# Designing an antibody against pneumococcal lytic amidase

The target is part of the lytic amidase of Streptococcus pneumoniae, an enzyme that cuts the bacterial cell wall. Its site combines strand residues, including lysines and aromatics, with loops rich in acidic side chains.

Target sequence: MLADRWKKHTDGNWYYFDQSGEMATGWKKIADKWYYFDVEGAMQTGWVKYKDTWYYLDAKEGAMVSNAFIQSADGTGWYYLKLDGTLADKPEFTVEPDGLITVK

Starting antibody Fv: VH: QVHLEESGGGLVKPGGSLRLSCVASGFIFSNSRMSWIRQAPGKGLEWLSYINQDGTTTSNADSMKGRFTISRDNARSSLYLQVHSLRVEDTAVYYCARRYNTNDDSGTAFAHWGQGTLVTVSS VL: QSALTQPPSASGTPGQRVTISCSGSSSNFSSKSLHWYQQLPGTAPKLLIYSASNRASGVPDRFSGSRSGTSASLAISGLRSEDEADYYCAAFFGYEKITVFGTGTKVTVL

Predicted structure:
């Protein structure tokens, strides 16, 4: 039985089947990490727009990135993904004398 | 307006081959997954084949494996079905069908269909 | 290859409600991948209901769909003579990249 399992398809994409054997589509929380699957069930990586909001899925493992920076494609800047995984619009940061970056 | 036009059908003897074509207009062809579906006279719909947007992934019904090959030419907005070793039971109207170009639930439905092209296999 | 079974026919008089079942073998229908198509005599099929219950653009609200377990249903309320057609359910299996059509139901308006 293909329950609660990841499968790699010959199309090169990863698919997930829950305990009932149902293929995951859309947002799914698996082992405390969020993933996004397209309408055919293919796990997505990289930038994804969902309901007009941007998210970033880890390029290798596909888990949603949260409370973290992702470097821009041209290498000139950084995007901040908030704790809920959403792309911050105008984040404000402070840098402490010891190099600690805090969000406020 | 979305339009799909099949062609290439006709009368052929058993064992023969045909290439069916579907020319698309009114949408960005390379963004849509496509399928071929047939209907024998007086019978129901039978899905035959699927191709993804850039043609790198295809699938076929088990009954068609080895005889039917789906392909696409995105530069010409055209979908093809190469059919070999035709049998009398392959007599049918052949439809091309476009899936919605969406990421929601509708994206697995056949949104648009052509008028069909008739293939008749007879001695 | 899973089969989707539909009654071969259904009938009603104008104004009546007609229902059409679509039954899979034991499993694996996602509500997000089941659709209904209408085929008027002599024409190509057209999308009627997508994802079990959503009407396609231009489809009157007397057409409705529902799903329970491995079974789905299409209902036509207020039956009209123009509803006389063949109706097919279909399921898409995303991993296998295949579509399975139901056996079809001919609706007759008496």
């Amino acid at each position: 039985m293909l329950a609660d399992r990841w499968k790699k398809h010959t199309d090169g994409n990863w698919y997930y089947f829950d305990q009932s054997g149902e293929m995951a589509t859309g947002w799914k929380k698996i082992a405390d990490k969020w993933y996004y699957f397209d309408v055919e069930g293919a796990m997505q990586t990289g930038w994804v727009k969902y309901k007009d909001t941007w998210y970033y899925l880890d390029a290798k493992e596909g888990a949603m990135v949260s409370n973290a920076f992702i470097q821009s494609a041209d290498g000139t800047g950084w995007y901040y993904l908030k704790l809920d995984g959403t792309l911050a619009d105008k984040p404000e940061f402070t840098v402490e004398p010891d190099g600690l970056i805090t969000v406020k | 307006q979305v339009h799909l036009e099949e062609s290439g059908g006709g009368l052929v003897k058993p064992g023969g081959s045909l290439r069916l074509s579907c020319v698309a207009s009114g949408f960005i062809f390379s963004n849509s997954r496509m399928s071929w579906i047939r209907q024998a006279p007086g019978k129901g719909l039978e899905w035959l084949s699927y191709i993804n947007q850039d043609g790198t992934t295809t699938s076929n019904a088990d009954s068609m494996k080895g005889r039917f090959t789906i392909s696409r030419d995105n530069a010409r907005s055209s979908l093809y079905l190469q059919v070999h070793s035709l049998r009398v039971e392959d007599t049918a109207v052949y439809y091309c069908a476009r899936r919605y170009n969406t990421n929601d639930d509708s994206g697995t439905a056949f949104a648009h269909w052509g008028q069909g092209t008739l293939v008749t296999v007879s001695s | 290859q899973s089969a989707l079974t539909q009654p071969p026919s259904a009938s009603g008089t104008p104004g009546q409600r007609v229902t059409i079942s679509c039954s899979g073998s034991s499993s694996n229908f996602s509500s997000k991948s089941l659709h209904w198509y209408q085929q008027l005599p002599g024409t190509a099929p057209k999308l009627l209901i997508y994802s079990a219950s959503n009407r396609a653009s231009g489809v009157p609200d007397r057409f409705s769909g529902s799903r329970s377990g491995t079974s789905a249903s299409l209902a036509i309320s207020g039956l009209r003579s123009e509803d006389e057609a063949d109706y097919y359910c279909a399921a898409f299996f995303g991993y296998e990249k295949i579509t399975v059509f139901g056996t079809g139901t001919k609706v007759t308006v008496l």

Nothing here is measured: all structures and effects on binding are a model's predictions. Numbering runs sequentially along each chain. Antibody residues are marked heavy or light, and the others belong to the target. Each variant is built on, and compared with, the best design so far, called the baseline.

## The CDR3 loops and the target's Glu40

In CDR-L3, light Phe92 packs against Glu40, while light Lys97 forms salt bridges with Asp11 and Glu40 and hydrogen-bonds to Tyr15. What do light F92Y and K97Y do? The modelled interface deteriorates sharply, and no reliable pose emerges. Removing a positive charge between two carboxylates is a plausible cause, though either swap could contribute.

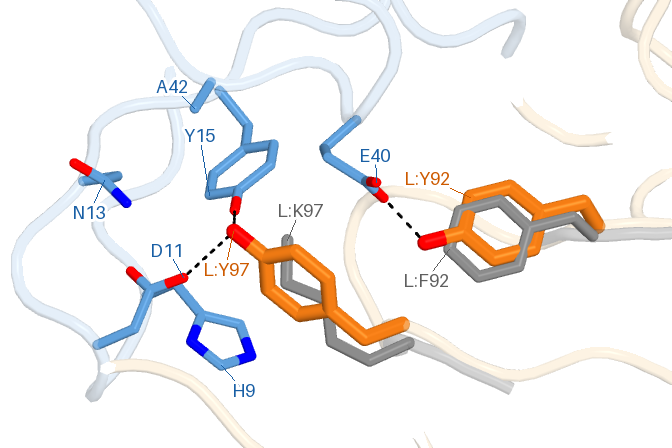
Light K97Y and F92Y near Asp11, Tyr15 and Glu40, with old side chains gray, new ones orange and target residues blue. In every panel, a dashed line is a polar contact in that particular model; the discussion ignores those that don't recur across predictions.

How about heavy Y100G and T108I with light F92H, where heavy Tyr100 has no steady contact, heavy Thr108 rests on Val39 and light Phe92 on Glu40? The modelled interface improves, and this becomes the baseline. Heavy Ile108 packs on Glu40, heavy Gly100 grazes Val39, and light Lys97 gains packing on His9; light His92 has no steady partner. Isoleucine may suit the nonpolar stem of Glu40, but the swaps share the credit.

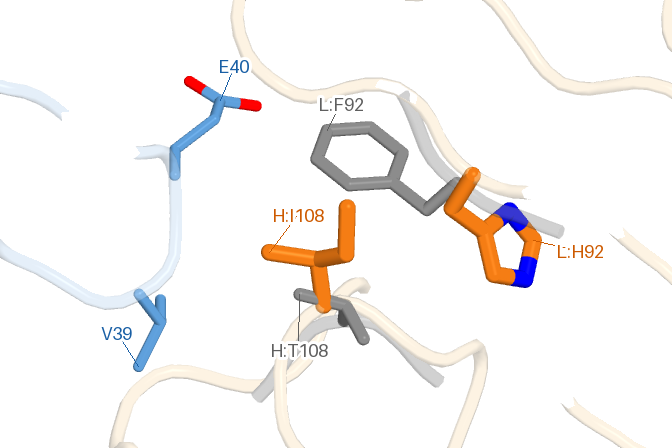
Heavy T108I and light F92H beside Val39 and Glu40.

Heavy Arg33, in CDR-H1, pairs with Asp38 and Glu40, and heavy Arg99, in CDR-H3, with Glu40. Light Tyr95, in CDR-L3, lies against Lys7, His9, Tyr15 and Phe17, with a backbone hydrogen bond to His9. What follows from heavy R33F and R99I plus light Y95R? The modelled interface deteriorates badly. No dependable pose remains, perhaps because the acidic loop and the strands lose partners together.

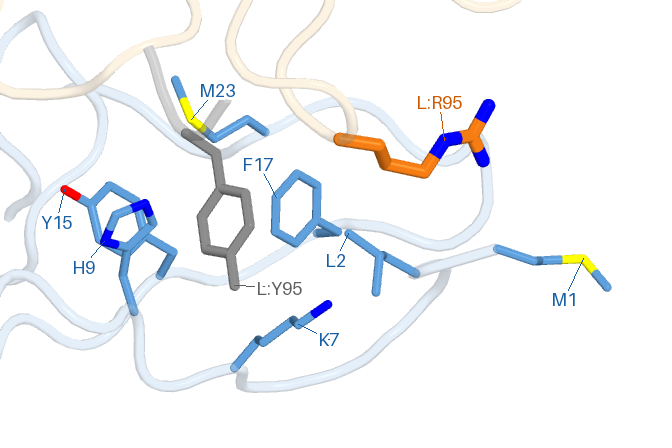
Light Y95R laid onto the baseline's pose, near Lys7, His9, Tyr15 and Phe17.

## The edges of CDR-H3 and CDR-L1

Neither heavy Asp105 nor light Ser33 touches the target steadily. Do heavy D105E and light S33N matter? The modelled interface is essentially unchanged, and the baseline stays. The new side chains find no steady partners either, which probably explains the indifference.

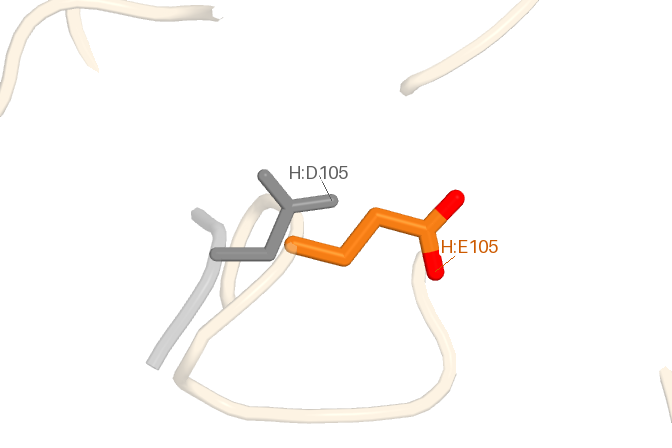
Heavy D105E, with no target residue close enough to draw.

What of heavy T102V and light F29I, given that heavy Thr102 only brushes Val39 and light Phe29 has no lasting contact? The modelled interface improves, and both swaps are carried forward. Heavy Val102 lightly touches Tyr36 and Val39, while light Ile29 stays out of contact. A methyl replacing a hydroxyl may suit these hydrophobic neighbors, but such faint contacts explain little.

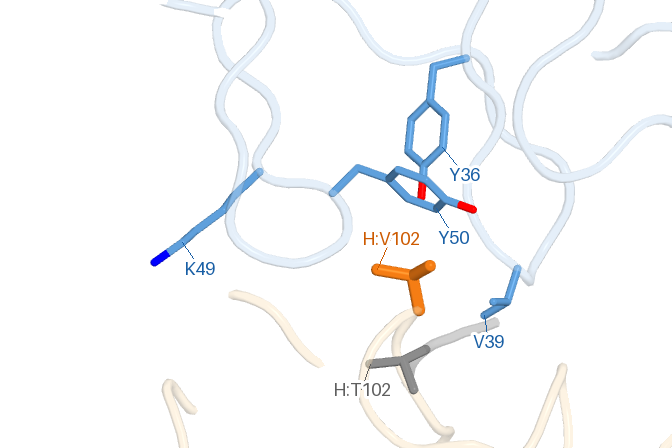
Heavy T102V near Tyr36 and Val39.

## The strand face and the acidic loop

Heavy Ile108 packs on Glu40, and light Tyr95 covers the strand patch of Lys7, His9, Tyr15 and Phe17. How do heavy I108N and light Y95R fare? The modelled interface deteriorates steeply, leaving no credible pose. Both swaps make packing residues more polar, and arginine may be unwelcome beside Lys7.

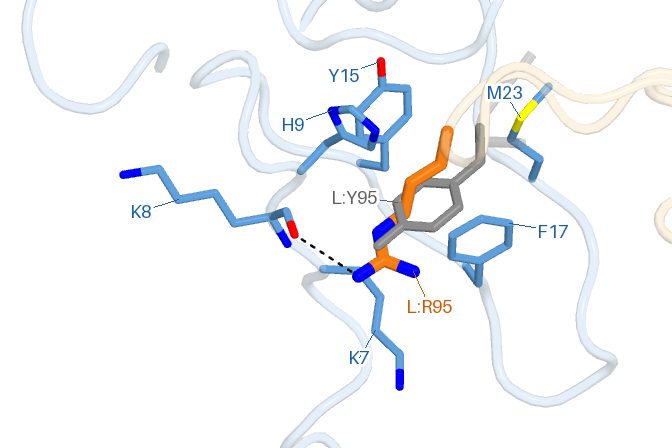
Light Y95R near Lys7, His9, Tyr15 and Phe17.

Suppose light Y95R, on that patch, comes with heavy I108A, at Glu40, and heavy N101S, where asparagine skims Val39: what then? Again the modelled interface deteriorates greatly, without a settled pose. The recurring arginine is a suspect, although alanine also offers less packing surface.

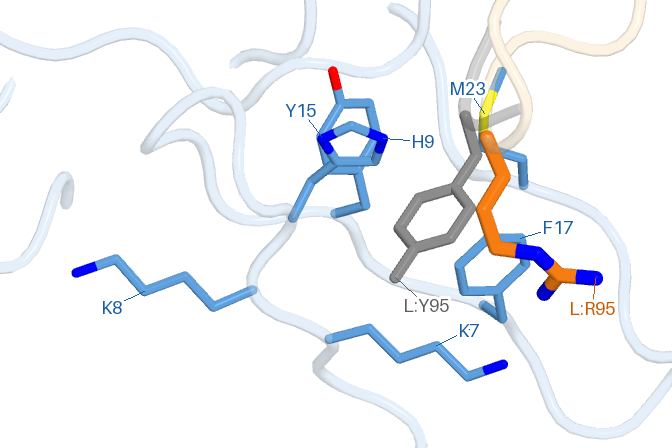
Light Y95R laid onto the baseline's pose, beside Lys7, Tyr15 and Phe17.

What happens with heavy R99G and light Y95S, at the salt bridge to Glu40 and the strand patch respectively? The modelled interface deteriorates severely, and the antibody cannot be placed with confidence. Serine is probably too small to cover the patch, and glycine may loosen CDR-H3.

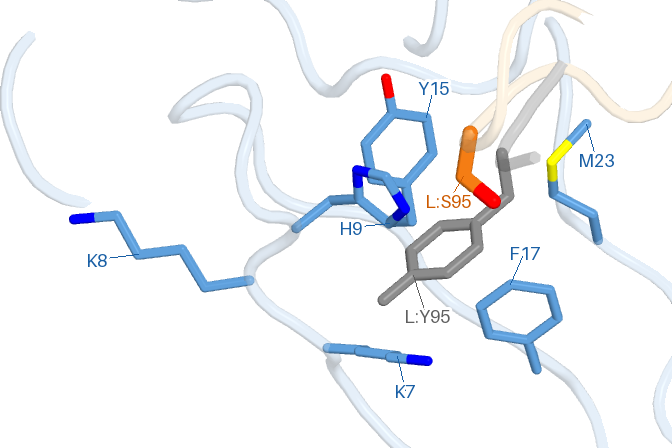
Light Y95S near His9, Tyr15 and Phe17.

Heavy Arg99 pairs with Glu40, whereas heavy Phe110 makes no steady contact. Where do heavy R99F and F110L lead? The modelled interface improves, giving a new baseline. Neither new residue touches the target steadily, but heavy Arg33 regains its salt bridge to Glu40, and heavy Tyr50 its hydrogen bond and packing there. Light Lys97 loses packing on Asp11. The benefit seems indirect, perhaps a better arrangement around Glu40, and the heavy Arg99 salt bridge appears dispensable.

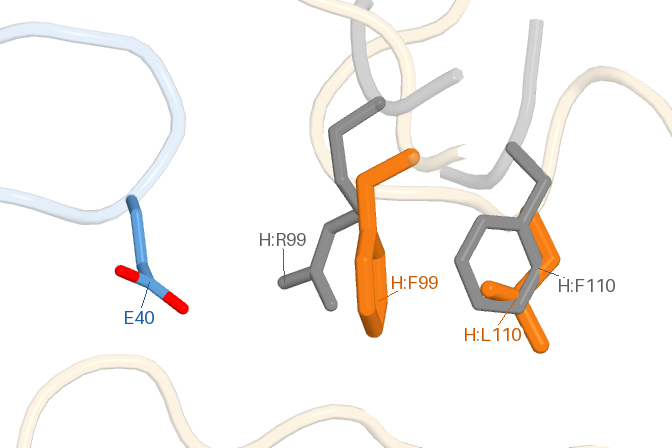
Heavy R99F and F110L with Glu40.

## Around Glu40 and Thr25

In CDR-H2, heavy Tyr50 hydrogen-bonds to and packs on Glu40. In CDR-L1, light Lys32 does likewise with Thr25, close to the like charge of Lys28. What is the effect of heavy Y50K and light K32R? The modelled interface deteriorates markedly. Light Arg32 keeps the Thr25 contacts and heavy Lys50 forms a salt bridge with Glu40, but light Lys97 loses its own. Light His92 stops packing on Glu40, and heavy Arg33 releases Asp38. The added charge may simply displace existing partners.

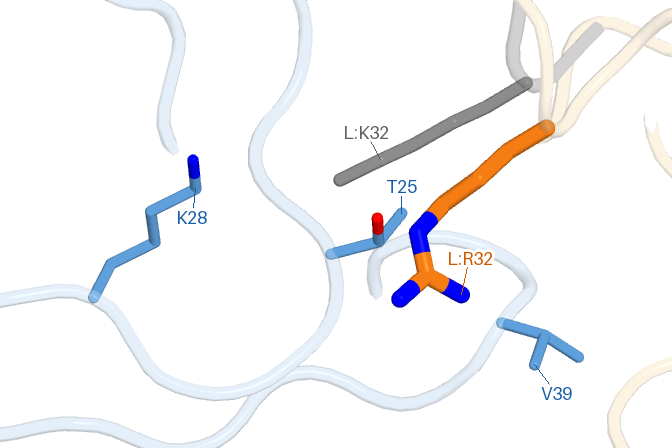
Light K32R near Thr25, Lys28 and Val39.

By now heavy Ile108 packs on Val39 and Glu40, light His92 packs on and hydrogen-bonds to Glu40, and heavy Gly100 grazes Val39. What comes of heavy G100D with the reversions heavy I108T and light H92F? The modelled interface deteriorates. Heavy Thr108 reaches only Val39, light Phe92 packs without the hydrogen bond, and heavy Asp100 has no steady contact. Heavy Val102 gains packing on Val39, but heavy Arg33 loses Asp38, light Ser30 its bond to Glu22, and light Lys32 its packing on Thr25. A looser hold on Glu40 may unsettle the wider site.

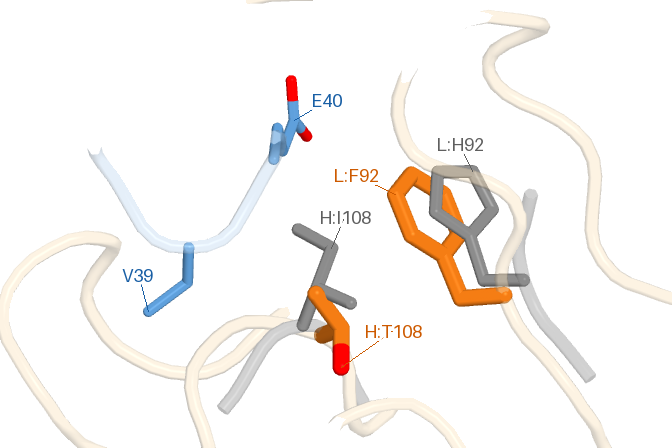
Heavy I108T and light H92F beside Val39 and Glu40.

## CDR-L3 and the neighboring loops

With light His92 bonded to Glu40 and light Tyr95 on the strand patch, how do light H92D and Y95D behave? The modelled interface deteriorates drastically, and no pose is trustworthy. Glu40 probably repels one aspartate, while the other makes a poor partner for aromatic rings.

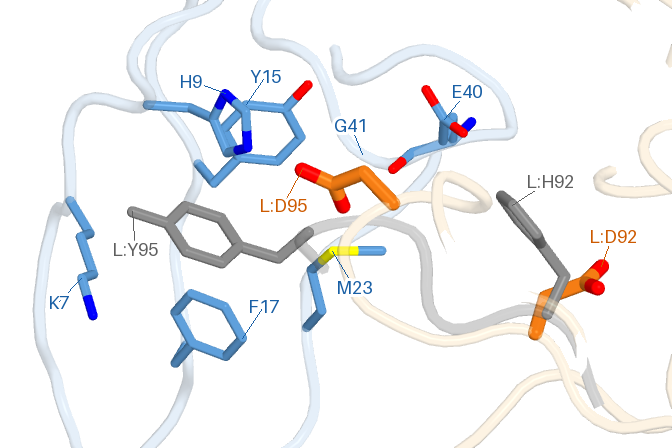
Light Y95D and H92D laid onto the baseline's pose, near Tyr15, Phe17 and Glu40.

What about heavy I108L, where isoleucine meets Val39 and Glu40, together with light Y95L on the strand patch? The modelled interface deteriorates heavily, with no convincing pose. Both replacements are hydrophobic, so shape probably matters too: leucine has neither tyrosine's flat ring nor isoleucine's branching near the backbone.

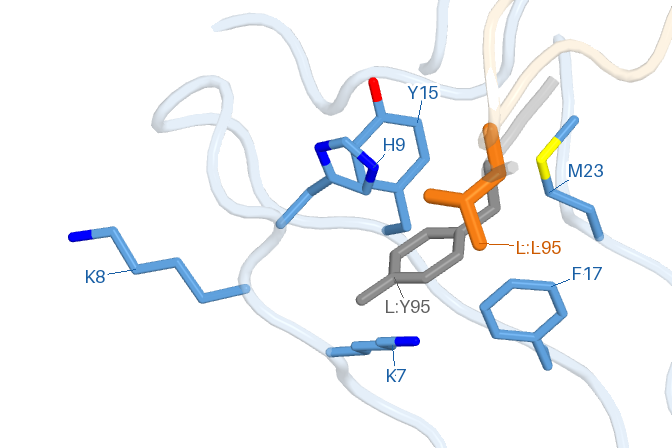
Light Y95L near Lys7, His9, Tyr15 and Phe17.

Light Lys97 touches Asp11, Glu40, His9 and Tyr15, the last two shared with light Tyr95. What do light Y95S and K97N bring? The modelled interface deteriorates by a wide margin, and the pose is unresolved. These short, neutral side chains probably replace neither the ring's packing nor the lysine's salt bridges.

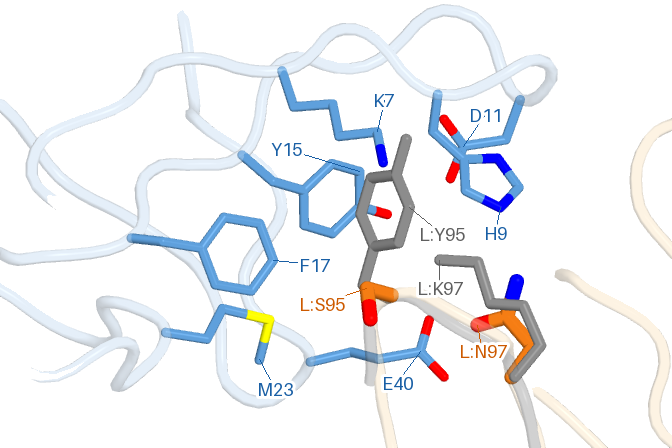
Light Y95S and K97N laid onto the baseline's pose, near His9, Asp11, Tyr15 and Glu40.

Heavy Asn101 skims Val39, light Lys32 holds Thr25 near Lys28, and light Tyr95 spans the strands. How does the model respond to heavy N101L with light K32Y and Y95D? The modelled interface deteriorates sharply, yielding no firm pose. Any relief from repulsion by Lys28 may be outweighed by losing the ring on the strands.

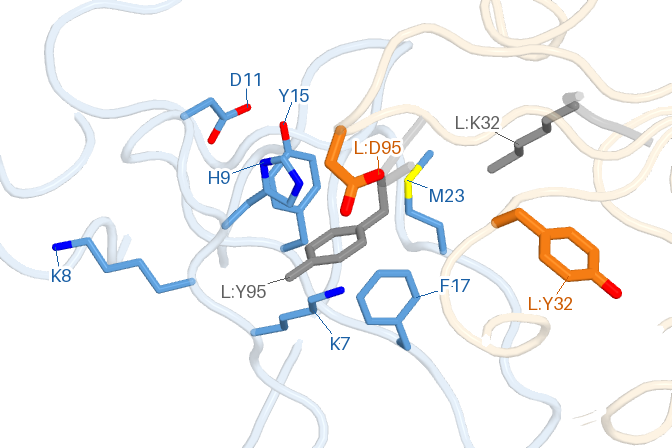
Light Y95D and K32Y, with Lys7, His9, Tyr15 and Phe17.

And if heavy I108L, at Val39 and Glu40, accompanies light Y95F on the strand patch? The modelled interface deteriorates greatly, although a pose survives and both new residues keep their predecessors' contacts. Heavy Val102 gains packing on Val39, while light Lys32 and light His92 lose theirs on Thr25 and Glu40. These shifts hardly explain so large a drop; the missing hydroxyl, leucine's shape or both could be responsible.

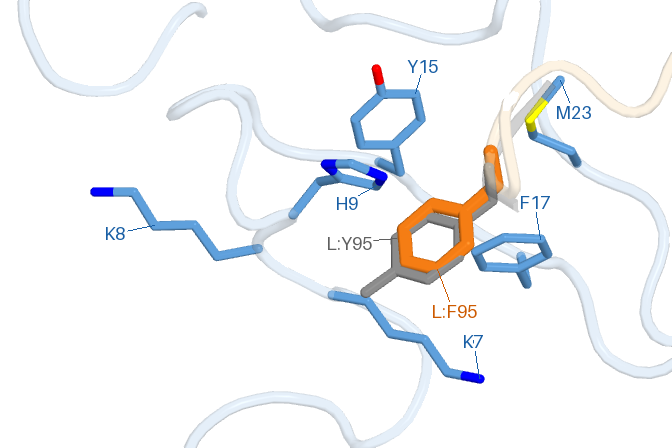
Light Y95F near Lys7, His9, Tyr15 and Phe17.

Heavy Arg33 bridges Asp38 and Glu40, light Ser30 hydrogen-bonds to Glu22, and light Tyr95 covers the strands. What results from heavy R33I with light S30R and Y95L? The modelled interface deteriorates severely, and no clear pose is found. Arginine could in principle pair with Glu22, but that seems insufficient against the lost salt bridges and ring.

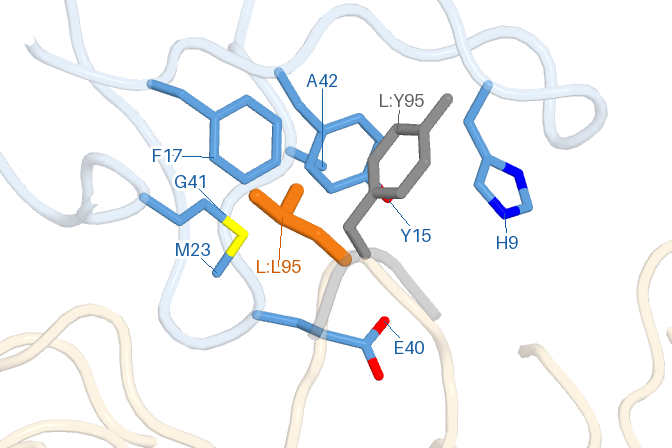
Light Y95L laid onto the baseline's pose, near His9, Tyr15 and Phe17.

How do heavy G100D, where glycine grazes Val39, and light Y95K, on the strand patch, work together? The modelled interface deteriorates badly, with no reliable placement. Lysine may be repelled by Lys7, and aspartate by the acidic loop.

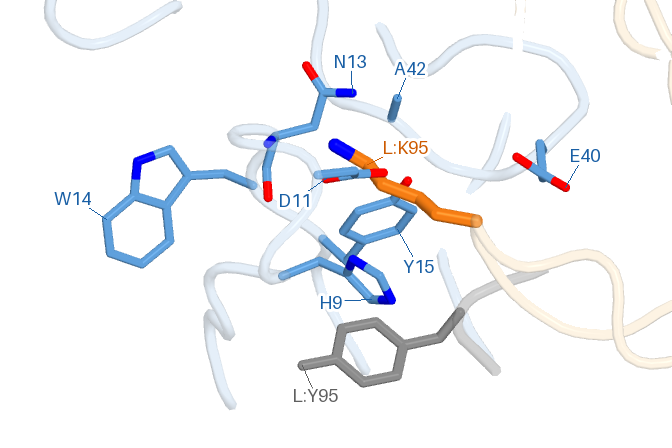
Light Y95K laid onto the baseline's pose, near His9, Asp11 and Tyr15.

## What this target wants

The best design carries heavy R99F, Y100G, T102V, T108I and F110L, with light F29I and F92H. Its modelled interface is far better than the starting one, though predicted with only moderate confidence.

Final sequence: VH: QVHLEESGGGLVKPGGSLRLSCVASGFIFSNSRMSWIRQAPGKGLEWLSYINQDGTTTSNADSMKGRFTISRDNARSSLYLQVHSLRVEDTAVYYCARFGNVNDDSGIALAHWGQGTLVTVSS VL: QSALTQPPSASGTPGQRVTISCSGSSSNISSKSLHWYQQLPGTAPKLLIYSASNRASGVPDRFSGSRSGTSASLAISGLRSEDEADYYCAAHFGYEKITVFGTGTKVTVL

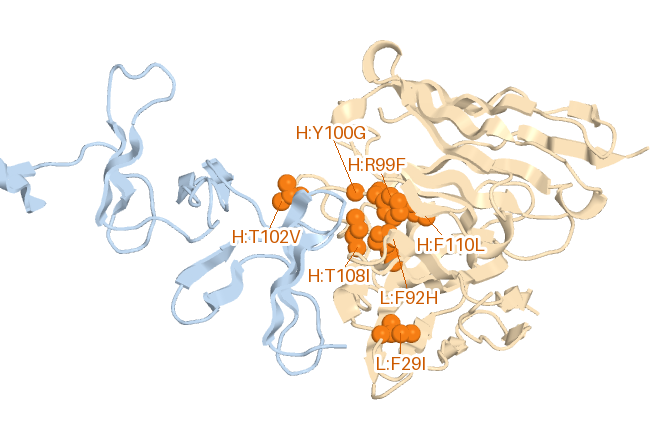
The final complex, with the target pale blue, the antibody pale orange and side chains that differ from the start as orange spheres.

The predictions favor surrounding Glu40 with varied partners: positive charges at heavy 33 and light 97, which also reach Asp38 and Asp11 respectively, hydrogen bonds from heavy Tyr50 and light His92, and hydrophobic packing from heavy Ile108, which also covers Val39. At the rim, light Ser30 and light Lys32 supply hydrogen bonds to Glu22 and Thr25.

On the strand patch, the predictions favor tyrosine at light 95. Every variant replacing it fares far worse, even with phenylalanine, although each carries other swaps too.

They argue against acidic side chains near the acidic loop, against removing the charges at heavy 33 or light 97, and against crowding Glu40 with another lysine. Room for improvement appears to lie in neutral residues in and around CDR-H3, including ones that hardly touch the target.